Fitting a helical minibinder to a bacterial four-helix bundle

A helical protein surface poses a problem of mixed chemistry. Nonpolar side chains that favor burial lie among charged ones that favor water, and a partner must cover the former without stranding the latter. The target here is a bacterial four-helix bundle protein, and the binder is a 64-residue miniprotein. All structures are computed, and each effect rests on a prediction about the interface rather than a measurement.

Target sequence: MKDFRDLKVWQKAVEFFETVVLDLEQFPKTEVVRIISGQVLRSASSISANIAEGYGRHKGAEYIHYLHIARGSTNESIDRYEKLKRLGYIDKKTFIDREGSLEEIRAMLTRMINRISE

Starting binder sequence: MFSRRLSRPARAAVRAYRRYVESGDLGEFMRSMARALESADDDDDFWRTLRLARAFLREIRARR

A model of the two together, with the target as the first chain:
């Protein structure tokens, strides 16, 4: 069956969520980290969820709407990882890797939105 | 039998996994897990539930 699971952007978003879980396990167990961790898990889960939601409803305008939400959640995830870096919870190399993954997702979402808008 | 001593977020995580086993909906599982973790009131409960989430994600990958 052809469905959202075949979308490369969805697969990458799932992989990113899994990566977030692994990153969070490495952090100090403080209240500040817990709060930020919850926020980044929320935004990370929303990327794949909104891709799937849009795909299942309609391929036109509703699909584009959900892809925009997914792209917004991608930006939120970048913002949260920037804060983790600035607070010293991840090093620059890790941040560049995670930001790169999210930038790839964002580029894919942008291409999809542009293609469907045509 | 699972322990009745599971925290509230851990119980939500278990329920999310059971629903995943029945439905195959990974996106809903991830969304439910994020909600469960975000709702945790206690740091220890949060971190224990996070470890459980990782274990479930590993199980999900093995079943695919």
């Amino acid at each position: 069956m052809k469905d959202f699971r075949d979308l490369k952007v969805w697969q990458k978003a799932v992989e990113f969520f899994e990566t977030v879980v692994l990153d969070l396990e490495q952090f100090p167990k403080t209240e500040v980290v817990r709060i930020i961790s919850g926020q980044v898990l929320r935004s990370a889960s929303s990327i794949s969820a909104n891709i799937a939601e849009g795909y299942g409803r309609h391929k036109g305008a509703e699909y584009i709407h959900y892809l925009h939400i997914a792209r917004g959640s991608t930006n939120e995830s970048i913002d949260r990882y920037e804060k983790l870096k600035r607070l010293g919870y991840i090093d620059k190399k890790t941040f560049i890797d995670r930001e790169g993954s999210l930038e790839e997702i964002r580029a894919m979402l942008t291409r999809m939105i542009n293609r469907i808008s045509e | 039998m699972f322990s009745r001593r599971l925290s509230r977020p851990a119980r939500a995580a278990v329920r999310a996994y059971r629903r995943y086993v029945e439905s195959g909906d990974l996106g809903e599982f991830m969304r439910s897990m994020a909600r469960a973790l975000e709702s945790a009131d206690d740091d220890d409960d949060f971190w224990r539930t996070l470890r459980l989430a990782r274990a479930f994600l590993r199980e999900i990958r093995a079943r695919r």

Each step makes substitutions in the working design, the best binder so far, and is compared with it. Initially this is the starting sequence, which the prediction cannot place reliably on the target.

In the first step, Ala40→Leu + Arg61→Leu is predicted to weaken binding. Both substitutions add nonpolar surface, one in a loop and one in helix 3. Neither version has a dependable position on the target, so no contact explains the difference.

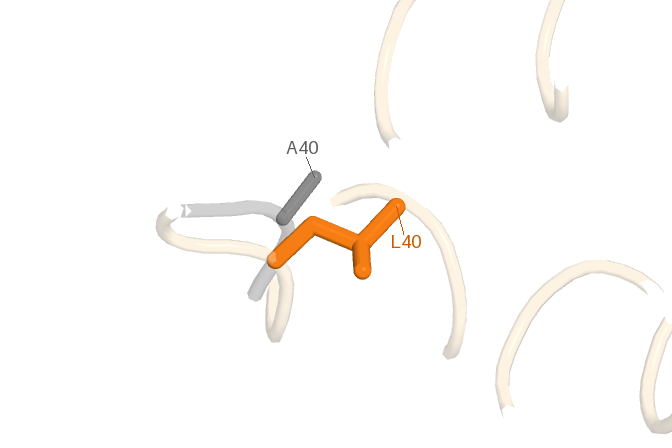
Ala40→Leu, with no target residue near enough to draw; close-ups show the old side chain gray, the new one orange and target residues blue. Throughout, dashed lines are the polar contacts of just the one model drawn; the text follows the consensus of the predictions, so the two can differ.

Glu38→Ala + Phe46→Trp + Leu50→Ala is expected to hurt. It removes a charge from helix 2, and in helix 3 enlarges a ring and shortens an aliphatic side chain. The binder's placement stays uncertain, and the three effects cannot be separated.

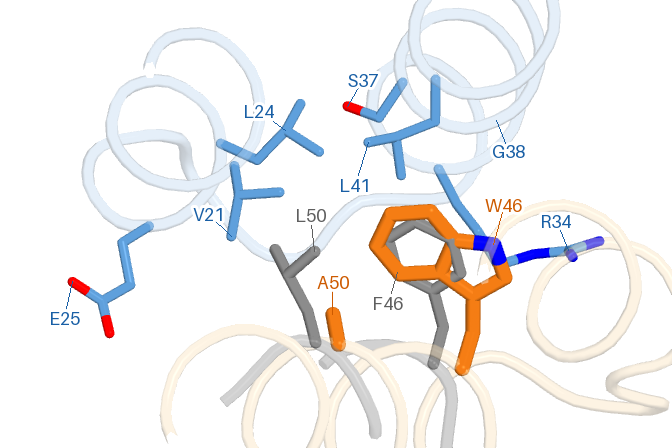
Phe46→Trp + Leu50→Ala, with target Val21, Leu24, Glu25, Arg34, Ser37 and Leu41.

With Met30→Phe + Phe46→Ile + Arg54→His, predicted binding is reduced. Helix 2 gains an aromatic ring, while helix 3 loses one and gives up a long cation. Again there are no trustworthy contacts to interpret.

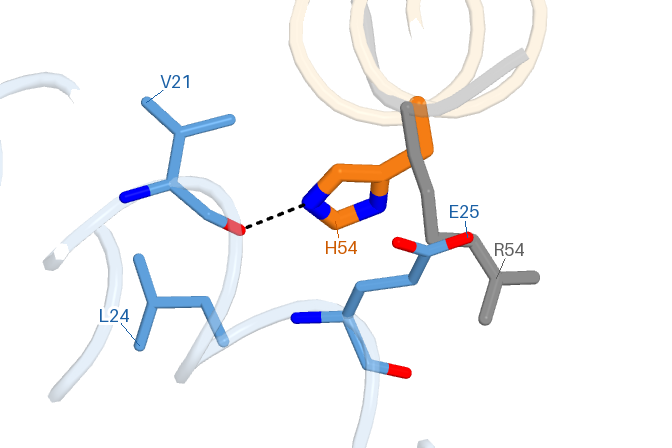
Arg54→His, with the old binder laid onto the new pose beside target Val21, Leu24 and Glu25.

Trp47→Asp + Arg54→Lys + Leu57→Phe is predicted to be harmful. All lie in helix 3, and the most drastic replaces an indole with a small carboxylate. Without a settled binding mode the cause remains open, and the starting sequence stays.

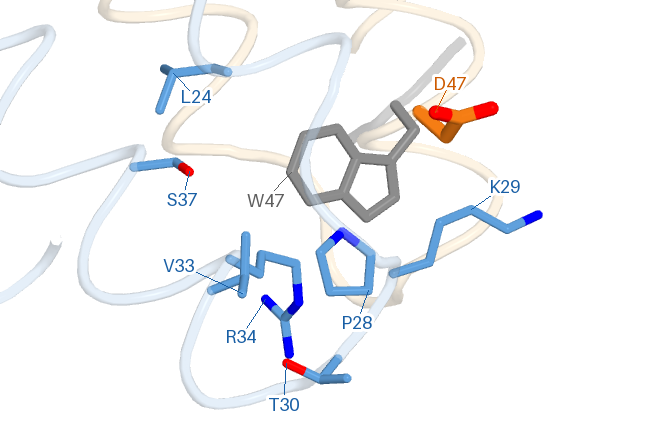
Trp47→Asp, with target Leu24, Pro28, Lys29, Val33 and Arg34.

Glu22→Arg leaves predicted binding essentially unchanged. The arginine reverses a charge in helix 1 but finds no lasting partner on the target, and it is not kept.

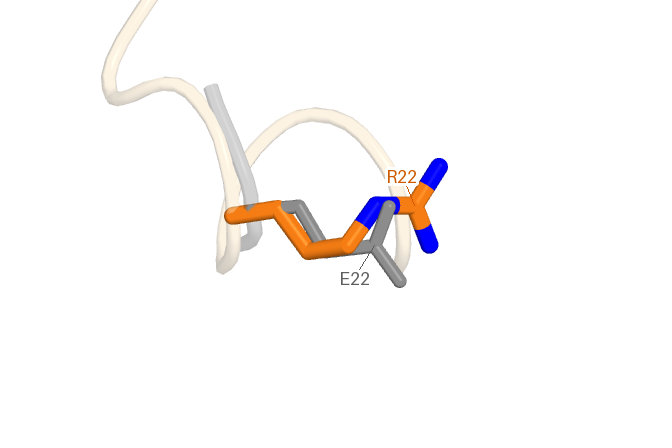
Glu22→Arg, with no target residue close enough to appear.

Met30→Gln is predicted to strengthen binding greatly. The binder now takes a defined position, with Gln30 of helix 2 lying against target Val14 and Phe17 and hydrogen bonding to the Val14 backbone. Glutamine is about as long as methionine but ends in an amide, whose directional bond plausibly fixes the helix's register. This becomes the working design.

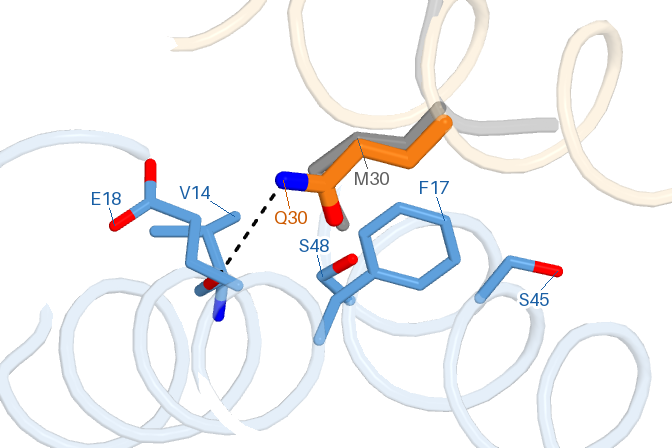
Met30→Gln, with target Val14, Phe17, Glu18, Ser45 and Ser48.

Asp42→Trp is expected to hurt considerably. The loop aspartate only grazes target Arg34, and the tryptophan makes no sustained contact. So small a change in contacts does not explain the loss; perhaps the loop needs a small polar residue to lead into helix 3.

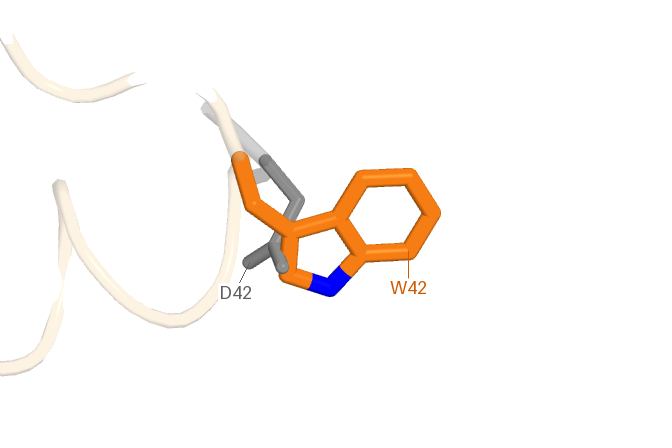
Asp42→Trp, with no target residue within drawing range.

With Phe46→Asn, predicted binding is sharply reduced. The phenylalanine in helix 3 rests against target Arg34 and Ser37, whereas the asparagine variant has no reliable placement at all. A broad ring can cover an arginine's long side chain, and a short amide probably cannot supply that surface.

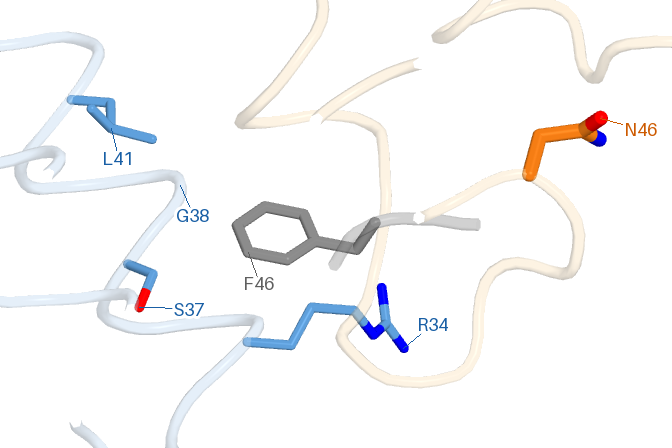
Phe46→Asn, with the variant laid onto the earlier design's pose near target Arg34, Ser37, Gly38 and Leu41.

Asp43→Pro is predicted to be helpful and is carried forward. The aspartate touches target Arg34 and forms a salt bridge with it; proline keeps the touch but loses the pairing. Proline suits the first turn of a helix, so stiffening the start of helix 3 may be worth more than this ion pair.

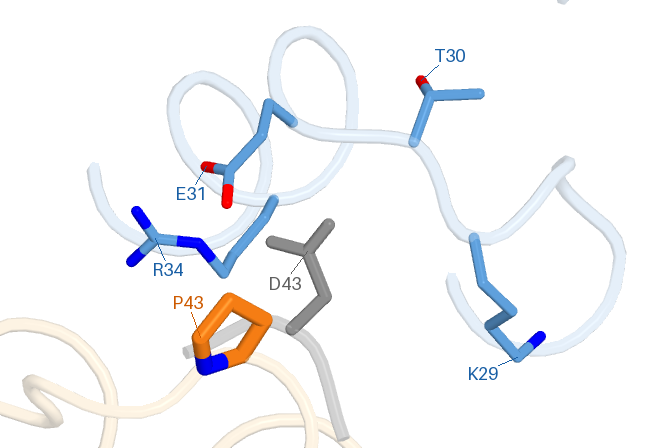
Asp43→Pro, with target Lys29, Thr30, Glu31 and Arg34.

Gln30→Trp is predicted to weaken binding severely. The indole still meets target Phe17, and it touches and hydrogen bonds to Glu18, but the contact and backbone bond with Val14 disappear. Binder Ala34, Glu38 and Leu57 lose target Leu41, Arg42 and Val21, respectively, while Phe46 gains Leu41 and Leu57 gains Leu22. The bulky ring appears to displace the binder, and the new contacts do not compensate.

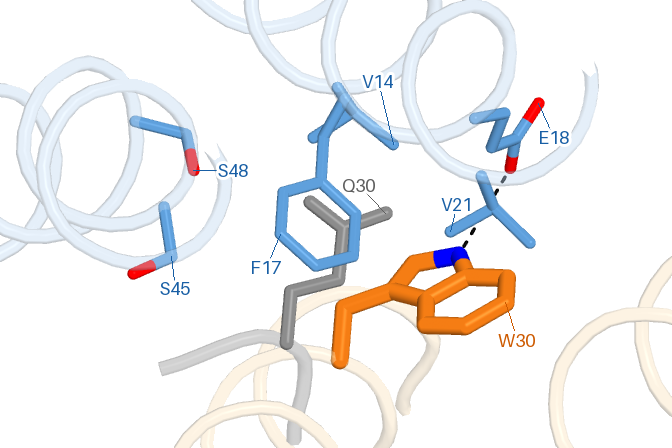
Gln30→Trp, with target Val14, Phe17, Glu18 and Val21.

Predicted binding is improved by Arg31→Gln + Met33→Ile, and both helix 2 substitutions join the working design. Ile33 reaches target Phe17, where methionine had no steady partner. Gln31 only brushes target Ser45 and Ala49, a looser contact than arginine made with Ala49, and binder Leu37 loses target Leu41. Added nonpolar cover for Phe17 is a plausible cause, but neither substitution is tested alone.

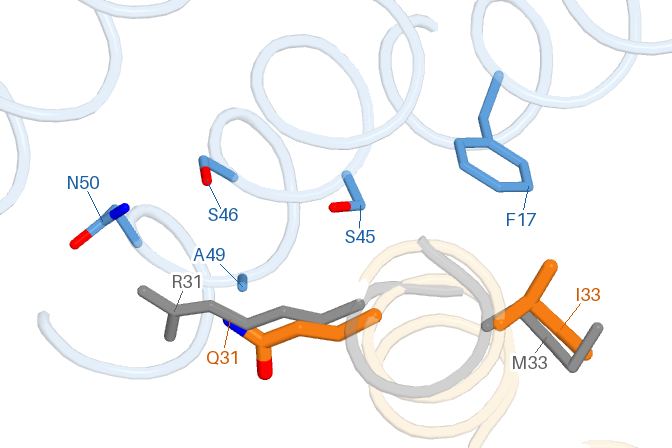
Arg31→Gln + Met33→Ile, with target Phe17, Ser45, Ser46, Ala49 and Asn50.

Ala34→Met is expected to hurt. Alanine in helix 2 meets only target Leu41, while methionine also reaches Phe17, Arg42 and Ser45. Binder Asp25 gains a salt bridge to target Arg5 and Gln31 a hydrogen bond to the target Ser45 backbone, but Leu57 loses target Phe17. More contacts need not mean a better fit: a small residue here probably lets the helices approach closely.

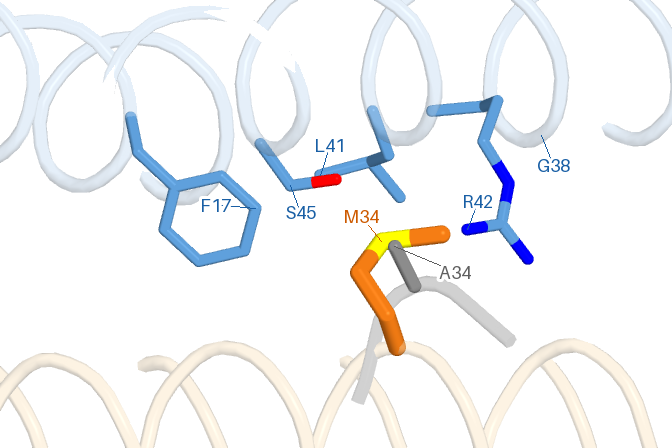
Ala34→Met, with target Phe17, Gly38, Leu41, Arg42 and Ser45.

Gln30→Trp + Arg51→Lys is predicted to be very harmful. Position 51 in helix 3 skims target Glu25 with either cation. Trp30 again trades target Val14 for Glu18, and among other shifts binder Ala34, Arg54 and Leu57 lose target Leu41, Val21 and Phe17, respectively. Since tryptophan alone gave a similar result, it is the likely cause.

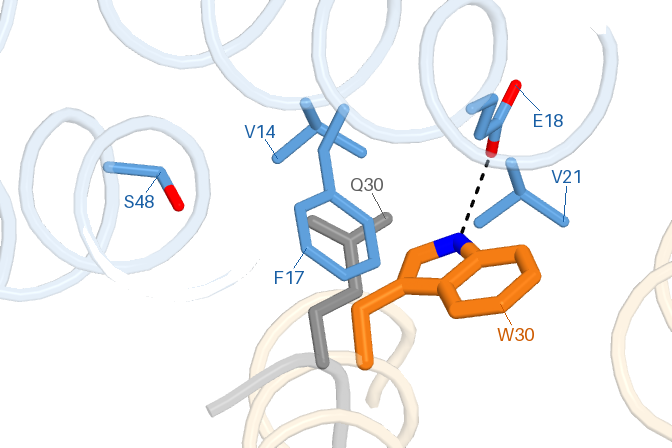
Gln30→Trp, with target Val14, Phe17, Glu18, Val21 and Ser48.

Ala13→Val + Gly27→Thr + Asp41→Ser is predicted to strengthen binding, and all three are retained. Gly27 in helix 2 comes only lightly against target Trp10 and Ser48, whereas threonine hydrogen bonds to Trp10 and sits against Ala49. Its hydroxyl and methyl suit these polar and nonpolar neighbors. Position 13 in helix 1 and position 41 in the loop make no steady target contact before or after. Threonine thus offers the visible explanation, though indirect help from the others cannot be excluded.

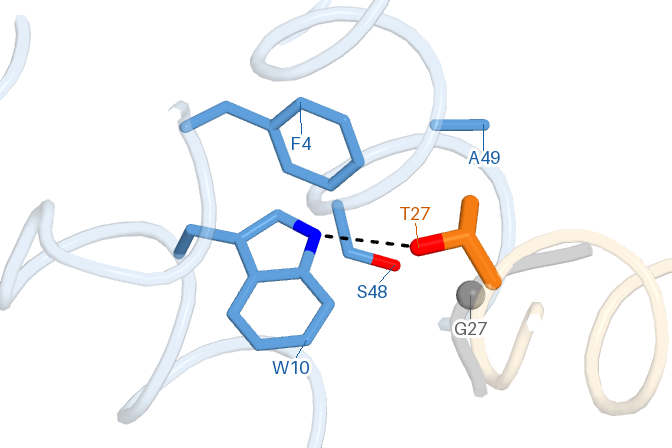
Gly27→Thr, with target Phe4, Trp10, Ser48 and Ala49.

With Ala34→Met + Phe46→Met + Arg58→Glu, predicted binding is greatly reduced, and the binder no longer has a dependable position. Previously, Ala34 met target Leu41, Phe46 met target Arg34 and Ser37, and Arg58 in helix 3 had no regular partner. Crowding at 34 and loss of the ring at 46 would both fit earlier steps, but their shares are unknown.

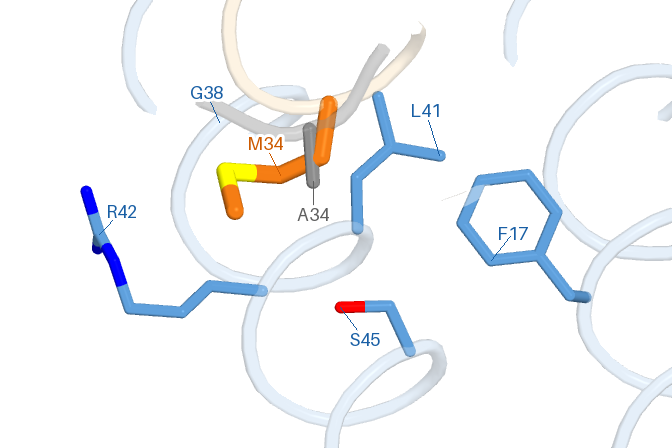
Ala34→Met, with target Phe17, Gly38, Leu41, Arg42 and Ser45.

Leu37→Arg + Arg54→Gly is expected to hurt badly. In helix 2, Leu37 lies against target Leu41; arginine instead meets target Arg34, Ile35 and Gly38, bringing two positive charges together. In helix 3, Arg54 stretches across target Val21, Leu22 and Glu25 and forms a salt bridge with Glu25, while glycine scarcely reaches them. A few contacts form elsewhere, but binder Thr27, Gln31 and Glu38 lose interactions. Repulsion, lost packing and a more flexible helix could all contribute.

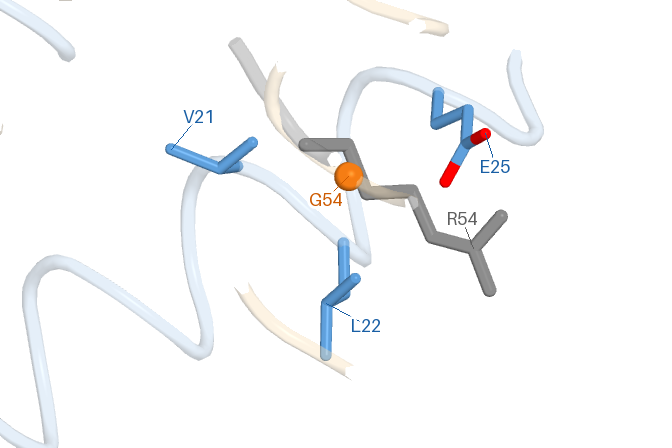
Arg54→Gly, with target Val21, Leu22 and Glu25.

Arg35→Glu is predicted to be harmless but brings no clear gain, so it is not kept. Neither side chain at this helix 2 position engages the target steadily. Binder Glu38 loses its contact with target Arg42 at little apparent cost.

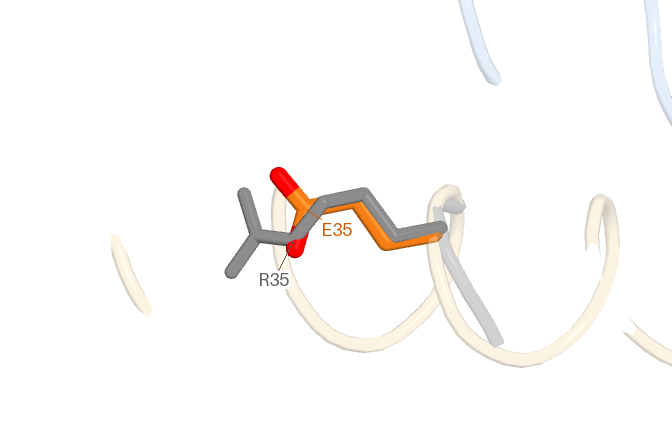
Arg35→Glu, with no target residue near enough to show.

The best design overall carries Ala13→Val + Gly27→Thr + Met30→Gln + Arg31→Gln + Met33→Ile + Asp41→Ser + Asp43→Pro. Its predicted binding is far better than that of the starting sequence, and its interface is modelled with confidence.

Final binder sequence: MFSRRLSRPARAVVRAYRRYVESGDLTEFQQSIARALESASDPDDFWRTLRLARAFLREIRARR

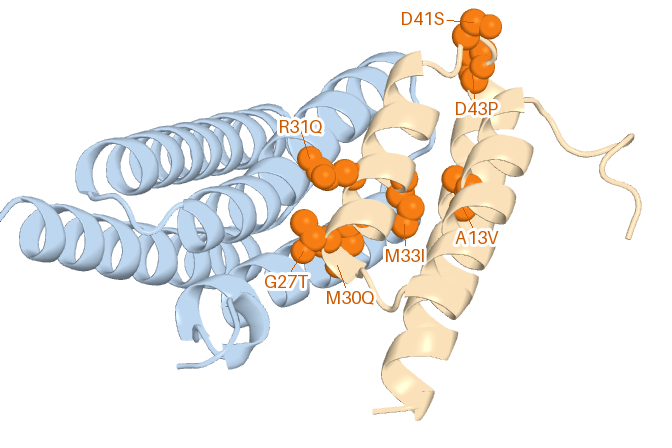
The whole final complex, with the target pale blue, the binder pale orange and side chains that differ from the start as orange spheres.

The predictions favor a binder that presents two helices to this target. On helix 2, the clearest preference is glutamine at 30, bonding to the backbone of target Val14 beside Phe17. Position 34 favors a small residue against target Leu41. Aliphatic side chains at binder positions 26, 33 and 37 cover target Val14, Phe17 and Leu41, respectively, while a small hydroxyl-bearing residue at 27 bonds to target Trp10 and Gln31 touches target Ala49.

On helix 3, the predictions favor proline at 43 and an aromatic ring at 46 against target Arg34 and Ser37. Binder Trp47 covers target Lys29, Val33 and Arg34, and Leu50 and Leu57 flank target Val21. Arg54 supplies both a long nonpolar stem and a charge for target Glu25. Salt bridges from binder Glu38 to target Arg42 and from binder Arg64 to target Glu18, with a bond from the binder's Ala40 backbone to target Arg34, complete the modelled interface, though none is tested alone.

The predictions disfavor tryptophan at 30 or 42, methionine at 34 and a small polar residue at 46. They also disfavor a cation at 37, near target Arg34, combined with removal of the side chain at 54. Reversing charges away from the interface, at 22 or 35, offers no expected gain.